# Mutating a Nanobody Against the RGI00267 Protein

The target is the protein known as uncultured bacterium extrachromosomal DNA RGI00267.

Target sequence: MTYNVYSIRDHLTGFLQPVVEQSDPVALRNFSLTINRYPKEQGHTLTTWRPSDFDFFRIGTFNTDTGELVAEQPPMLIASGLSVVDKEDSNG

Starting nanobody, numbered sequentially rather than by an antibody scheme: EVQLVESGGGLVQAGESLRLSCAASGSVSDILQMGWYRQPPGKQREGVAAIYHNGSPEYAESVKGRFAISKANAKNTVYLQMNSLRPEDTAVYYCKVNDARGEYWGQGTQVTVSS

Co-folded model of the target and the binder:
């Protein structure tokens, strides 16, 4: 079975610890949850956390049958951090 | 609908240069990335270069230092400057654009590099 490998790219520090997911929609949902929870769960203030500093990339694949890890070149930009900022009060 | 129009392909000798361009038209939303892929004869399509919404480029290792990607935001156009061309660069080159709705591909332009 082949999983996609994803990483959040921090504009200041580079690619963060990667994760695997079966599909881009699942990965994107998890990225959105991360961006919208990060200030509370990590203890960061709003002055140190800016969604615009983060982009979400698909960076490769991982095959669970063979253990093969293959890079996607160039990395695929799935979404910007700004594009997933919580809009819960929007009724539109 | 989004339409991609590639141009600039052709036949050149090894060591020469070509510049590809690709213009996106139609109902294009905010573009996340634009890029170039290529399919050499008898091989799978492979990534060549991308330029992201913030202007950052990425390249395949085989083309680093020889190819340069750039864009003109006002025209929704991406360019690929291909220098020091080699016979192994022979391929159909495809433009790709991604926006919030998905990815769009051009029909391809042939680049042939003879020795």
């Amino acid at each position: 079975m082949t999983y996609n490998v994803y990483s959040i790219r921090d504009h200041l520090t580079g690619f963060l610890q990667p994760v695997v997911e079966q599909s881009d929609p699942v990965a994107l949902r998890n990225f959105s949850l991360t961006i919208n929870r990060y200030p509370k769960e990590q203890g960061h203030t709003l002055t140190t956390w800016r969604p615009s500093d983060f982009d979400f990339f698909r960076i490769g694949t991982f095959n669970t049958d063979t253990g093969e890890l293959v890079a996607e070149q160039p990395p695929m930009l799935i979404a910007s951090g700004l594009s997933v900022v919580d809009k819960e009060d929007s009724n539109g | 609908e989004v339409q991609l129009v590639e141009s600039g392909g052709g036949l050149v000798q090894a060591g020469e240069s070509l510049r590809l361009s690709c213009a996106a038209s139609g109902s294009v939303s905010d573009i996340l990335q634009m890029g170039w892929y290529r399919q050499p004869p008898g091989k799978q399509r492979e990534g060549v270069a991308a330029i992201y919404h913030n202007g950052s480029p990425e390249y395949a290792e085989s083309v680093k230092g020889r190819f340069a990607i750039s864009k003109a935001n006002a025209k929704n156009t991406v360019y690929l400057q291909m220098n020091s061309l080699r016979p192994e660069d022979t391929a159909v080159y495809y433009c790709k654009v991604n926006d919030a709705r998905g990815e769009y591909w051009g029909q391809g332009t042939q680049v042939t590099v003879s020795s």

Every structure and every effect on binding described here is computed, not measured.

## Design 1

The binder's Tyr52, in CDR2, rests against target Phe57 and Leu77 and hydrogen-bonds to the backbone of Pro75. How would binding shift with Tyr52→Phe?

It would likely weaken. The variant has no reliable placement on the target. Only the hydroxyl is removed, which suggests that its hydrogen bond matters.

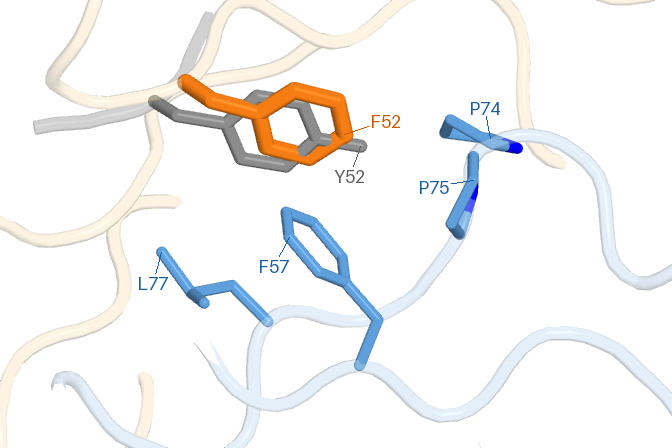
Tyr52→Phe, with the old side chain gray, the new one orange, and target Phe57, Pro74, Pro75 and Leu77 blue. Dashes in these pictures mark polar contacts in a single prediction; the text follows the consensus of the predictions, so the two can differ.

## Design 2

In which direction does Tyr52→His, replacing the same ring and hydrogen bond donor, push binding?

Downward, by prediction, and again the bound arrangement is uncertain. Histidine can donate a hydrogen bond, but may be too short to reach target Pro75.

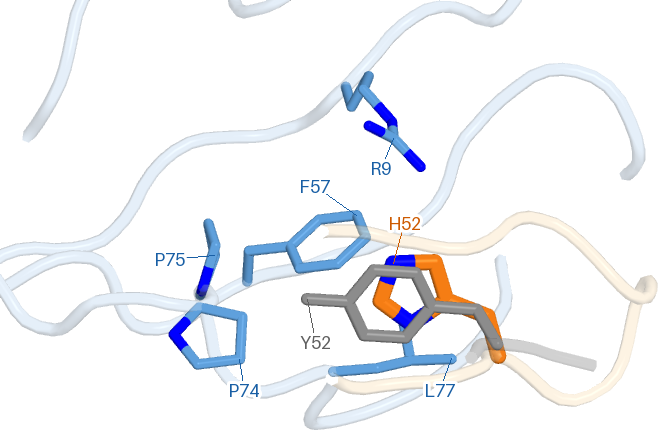
Tyr52→His beside target Arg9, Phe57, Pro75 and Leu77.

## Design 3

The binder's Asn98, in CDR3, lies against target Met76. Could Asn98→Pro, together with Tyr52→Ile beside target Phe57, weaken the interaction?

Yes, it likely does. No dependable complex emerges. Isoleucine lacks tyrosine's ring and hydroxyl, while proline constrains the backbone, so either mutation could be responsible.

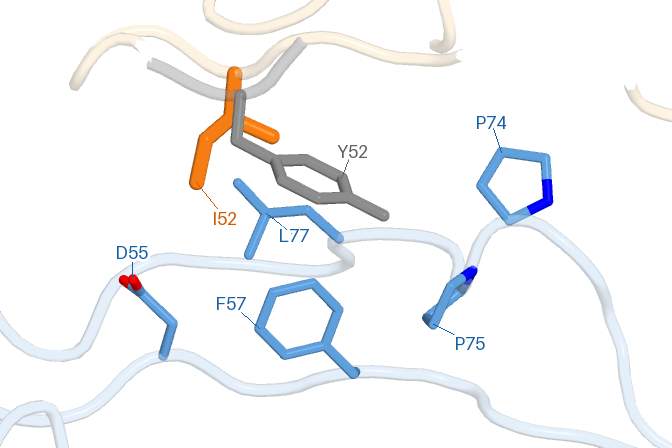
Tyr52→Ile, laid onto the earlier pose, near target Phe57, Pro75 and Leu77.

## Design 4

Glu58, in the binder's CDR2, forms a salt bridge with target Arg9 and contacts Pro75. Is binding worse or better with Glu58→Ala?

Better, by prediction, and this design replaces the starting one as the incumbent. Alanine only grazes target Pro74 and Pro75, so new contacts do not explain the gain. Perhaps stripping water from the carboxylate costs more than the salt bridge repays.

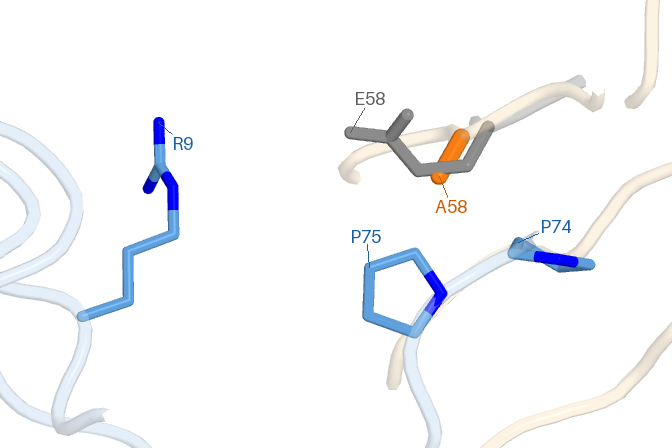
Glu58→Ala with target Arg9, Pro74 and Pro75.

## Design 5

Would Ala58→Asp, replacing that light touch on the target's prolines, give a variant that binds less well than the incumbent?

Yes, it is expected to bind less well, so Ala58 stays. Aspartate restores the salt bridge to target Arg9 and the contact with Pro75. Both acids now trail alanine, suggesting that a carboxylate is costly here even when paired.

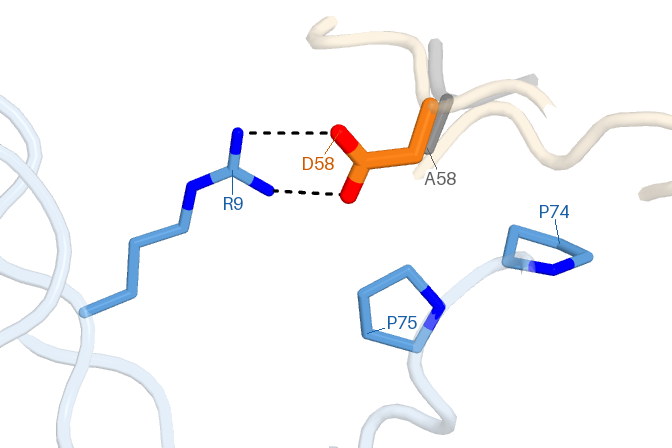
Ala58→Asp with target Arg9, Pro74 and Pro75.

## Design 6

With Ala58 in place, binder Tyr52 still meets target Phe57, Leu77 and the Pro75 backbone. How would binding shift with Tyr52→Phe now?

It would likely weaken sharply. No trustworthy pose results, and the hydroxyl appears important with either residue at position 58.

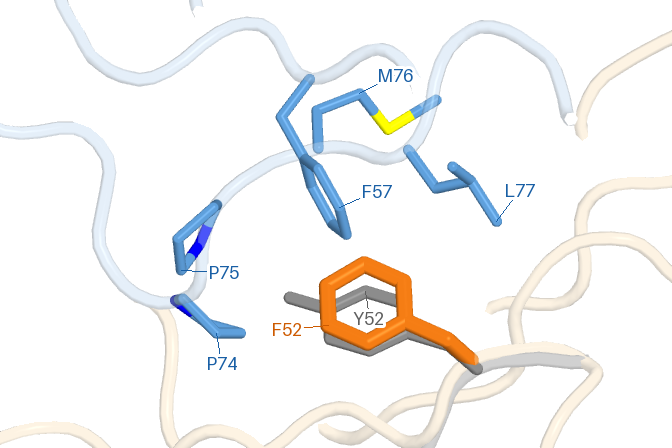
Tyr52→Phe, laid onto the earlier pose, near target Phe57, Pro75 and Leu77.

## Design 7

The binder's Leu32, in CDR1, leans on target Leu77. In which direction does Leu32→Arg push binding?

Downward, in the computation. Arginine forms a salt bridge with target Asp55 and a hydrogen bond to the backbone of target Ser52, and the binder shifts. Its Gln33 now touches target Phe57, and its Tyr52 touches target Arg9 and Phe15. However, both lose their hydrogen bonds to the target backbone, and Tyr52 leaves target Leu77. Those losses plausibly outweigh the gains.

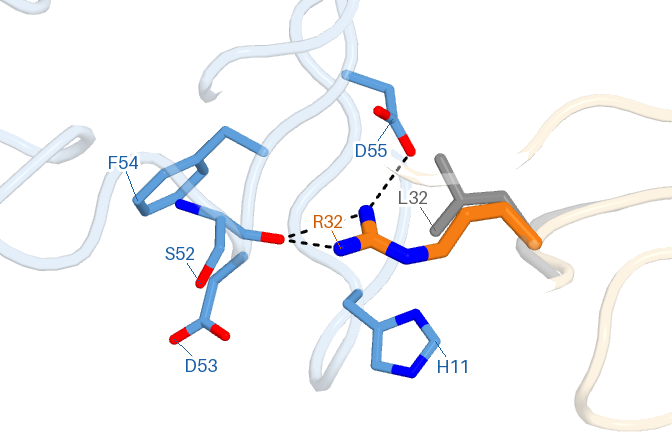
Leu32→Arg, with the old binder laid onto the new pose, near target His11, Ser52 and Asp55.

## Design 8

Could Leu32→Val, keeping a hydrophobic residue at this contact with target Leu77, weaken the interaction?

Yes, probably by a great deal. The variant cannot be placed with confidence. Valine is shorter and may fail to reach Leu77.

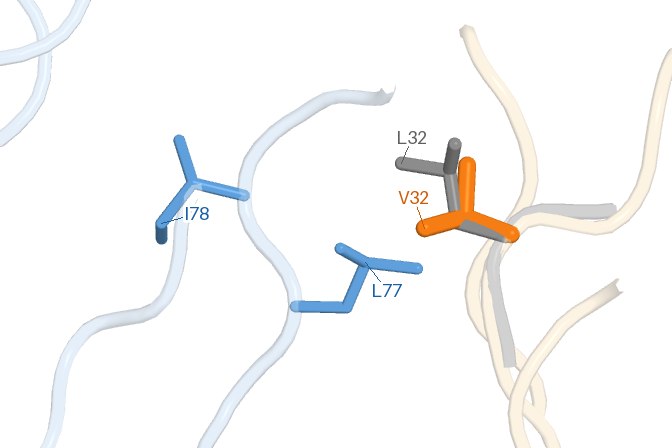
Leu32→Val, laid onto the earlier pose, near target Leu77 and Ile78.

## Design 9

Binder Gln33 hydrogen-bonds to the backbone of target Leu77, while binder Tyr59 brushes target Gln73 and Pro74. Is binding worse or better with Gln33→Leu and Tyr59→Lys?

Far worse, by prediction, with no reliable complex. Leucine's side chain cannot make the hydrogen bond, a plausible cause, though the two mutations are not separated.

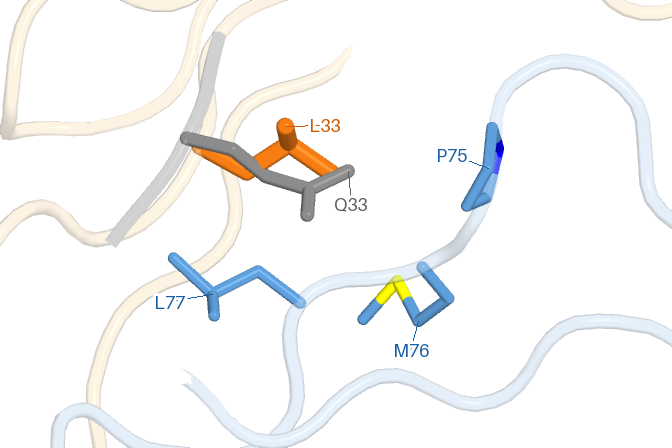
Gln33→Leu, laid onto the earlier pose, near target Pro75, Met76 and Leu77.

## Design 10

Would a variant with only Gln33→Ile, at that same link to the target backbone, bind less well than the incumbent?

Yes, it is predicted to bind far less well, and its placement is uncertain. This position seems to need its polar amide, although isoleucine's branched shape could also hurt.

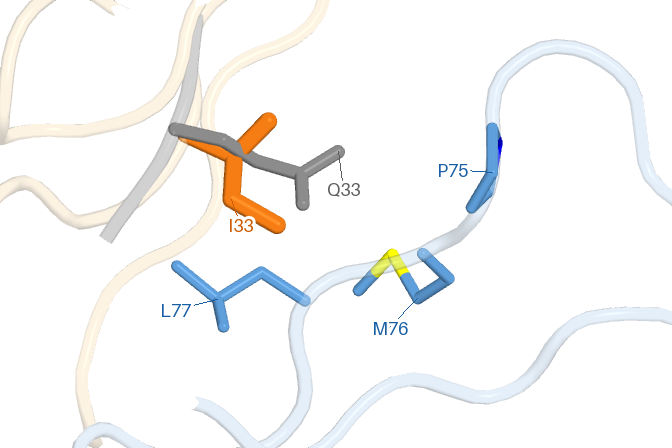
Gln33→Ile, laid onto the earlier pose, near target Pro75, Met76 and Leu77.

## Design 11

Lys96, in the binder's CDR3, hardly reaches target Met76. How would binding shift with Lys96→Tyr?

It would probably stay about the same, and Lys96 is kept. Tyrosine settles against Met76, binder Leu32 gains contact with target Ala79, and binder Asn98 hydrogen-bonds to the backbone of target Leu77. These added contacts leave the flat result unexplained.

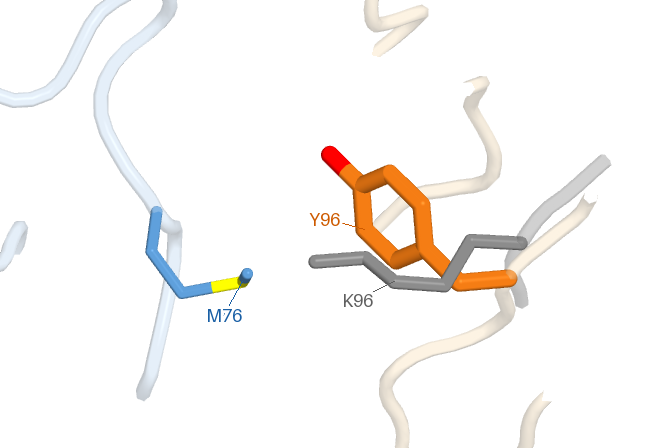
Lys96→Tyr beside target Met76.

## Design 12

His53, in the binder's CDR2, hydrogen-bonds to target Asp55 and nestles against both it and Leu77. In which direction does His53→Arg push binding?

Steeply downward, by prediction, leaving no dependable pose. A positive charge near aspartate looks attractive, but long, flexible arginine probably cannot reproduce the compact ring's fit.

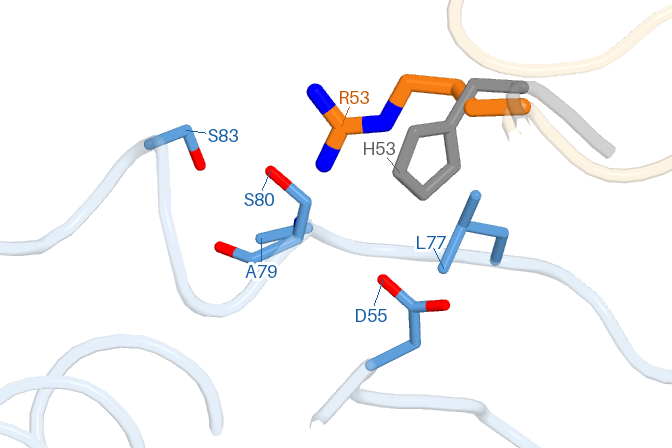
His53→Arg, laid onto the earlier pose, near target Asp55, Leu77 and Ser80.

## Design 13

In CDR2, binder Asn54 grazes target Asp55, and binder Ser56 has no consistent partner. Could Asn54→Asp with Ser56→Arg weaken the interaction?

Unlikely; the pair is predicted to strengthen it, and both mutations join the incumbent. Each sits near a like charge: Asp54 by target Asp55, and Arg56 against target Arg9. Arginines can stack despite their charge, and the two new residues may offset each other's repulsion, but neither can be credited alone.

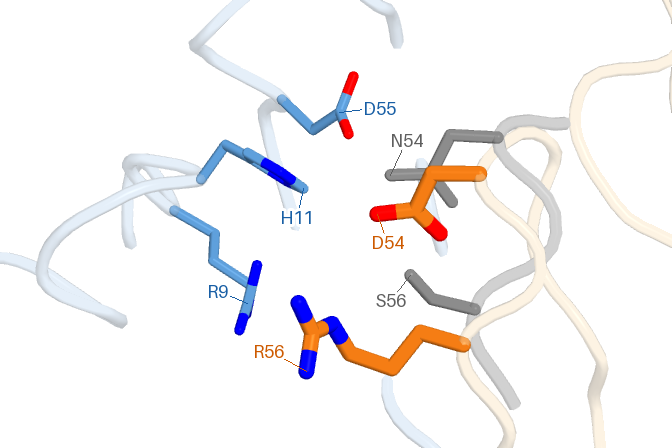
Asn54→Asp and Ser56→Arg with target Arg9, His11 and Asp55.

## Design 14

Binder Ala50, also in CDR2, sits on target Pro74, and binder Arg56 lies against target Arg9. Is binding worse or better with Ala50→Trp and Arg56→Phe?

Much worse, as modelled. Yet Trp50 keeps the Pro74 contact, Phe56 meets target Arg9 and Phe15, and binder Asp54 gains a salt bridge to target Arg9 plus a hydrogen bond and packing with His11. The contacts do not explain the loss. Tryptophan may be too bulky, but either mutation could be at fault.

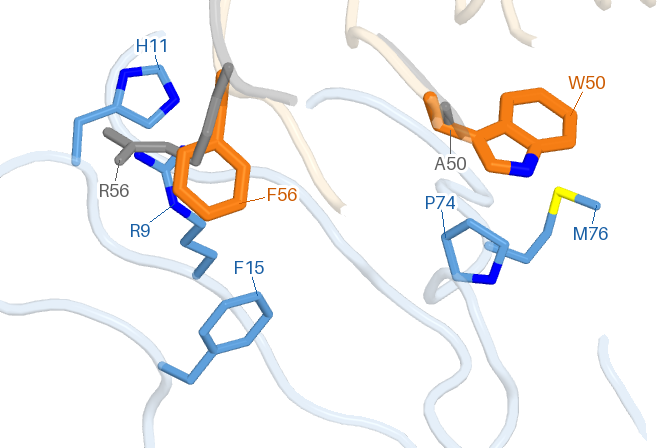
Ala50→Trp and Arg56→Phe with target Arg9, His11, Phe15 and Pro74.

## Design 15

Would the Arg56→Lys variant, altering only the residue against target Arg9, bind less well than the incumbent?

No, it is expected to bind about as well, and Arg56 stays. Lysine remains near Arg9 and hydrogen-bonds to the backbone of target His11, perhaps making up for the lost packing.

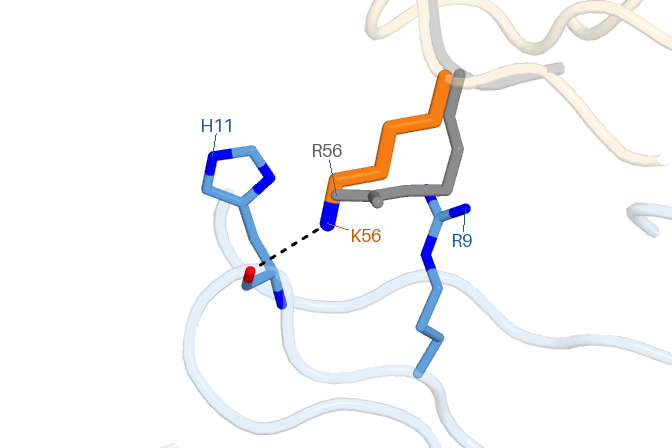
Arg56→Lys with target Arg9 and His11.

## Design 16

How would binding shift if the binder took on Ala50→Leu at its contact with target Pro74?

It would probably strengthen, and this design becomes the incumbent. Leucine rests on the same proline and presumably covers more of its nonpolar ring, without tryptophan's bulk.

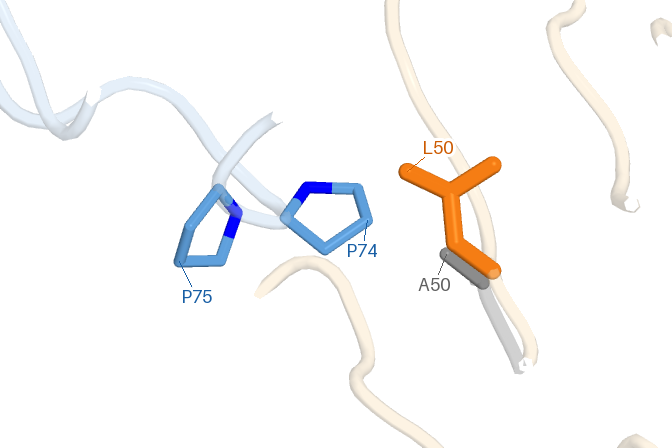
Ala50→Leu with target Pro74 and Pro75.

## Design 17

Binder Tyr59 and Lys96 only skim target Pro74 and Met76, respectively. In which direction do Tyr59→Asp and Lys96→Arg push binding?

Hardly anywhere; predicted binding stays put, and neither is kept. Asp59 still skims Pro74, while Arg96 makes fuller contact with Met76. Both positions may be peripheral, or their effects may cancel.

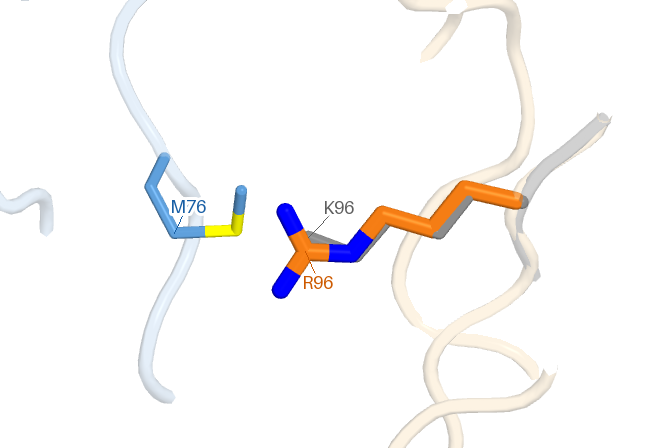
Lys96→Arg beside target Met76.

## Design 18

In the incumbent, Asn98 has only slight contact with target Met76. Would the Asn98→Asp variant bind less well?

No, about as well by prediction, so Asn98 remains. Aspartate touches Met76 just as lightly, and its charge probably stays exposed to water.

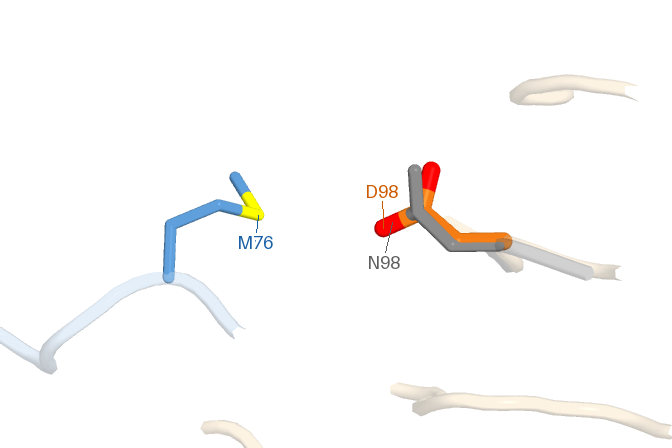
Asn98→Asp beside target Met76.

## What this target wants

The best overall is design 16, carrying Ala50→Leu, Asn54→Asp, Ser56→Arg and Glu58→Ala. It is predicted to bind far better than the starting nanobody, with moderate confidence in the modelled interface.

Final sequence: EVQLVESGGGLVQAGESLRLSCAASGSVSDILQMGWYRQPPGKQREGVALIYHDGRPAYAESVKGRFAISKANAKNTVYLQMNSLRPEDTAVYYCKVNDARGEYWGQGTQVTVSS

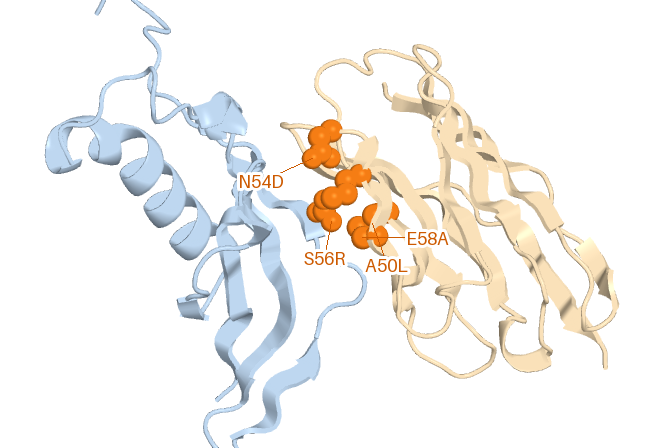
The final complex, with the target pale blue, the binder pale orange and side chains that differ from the start as orange spheres.

The predictions favor a binder that grips the target from Pro74 to Leu77, mainly through CDR1 and CDR2. Binder Gln33 and Tyr52 supply hydrogen bonds to that stretch of backbone, with the tyrosine ring also against target Phe57 and Leu77. Leucines at binder positions 32 and 50 cover target Leu77 and Pro74, and a compact histidine at 53 engages target Asp55.

Around this core, the predictions favor alanine at binder position 58, and Asp54 together with arginine or lysine at 56. In the final model, Asp54 forms a salt bridge with target Arg9, while binder framework residues Ala60 and Glu61 meet target Gln73. The mutations tried at binder positions 96 and 98 bring no predicted gain.

The predictions argue against removing either hydrogen bond to the target backbone, shortening Leu32, placing arginine at 32 or 53, putting an acid at 58, or combining large aromatics at 50 and 56. On this surface, an added salt bridge or a longer set of contacts is no guarantee of stronger predicted binding.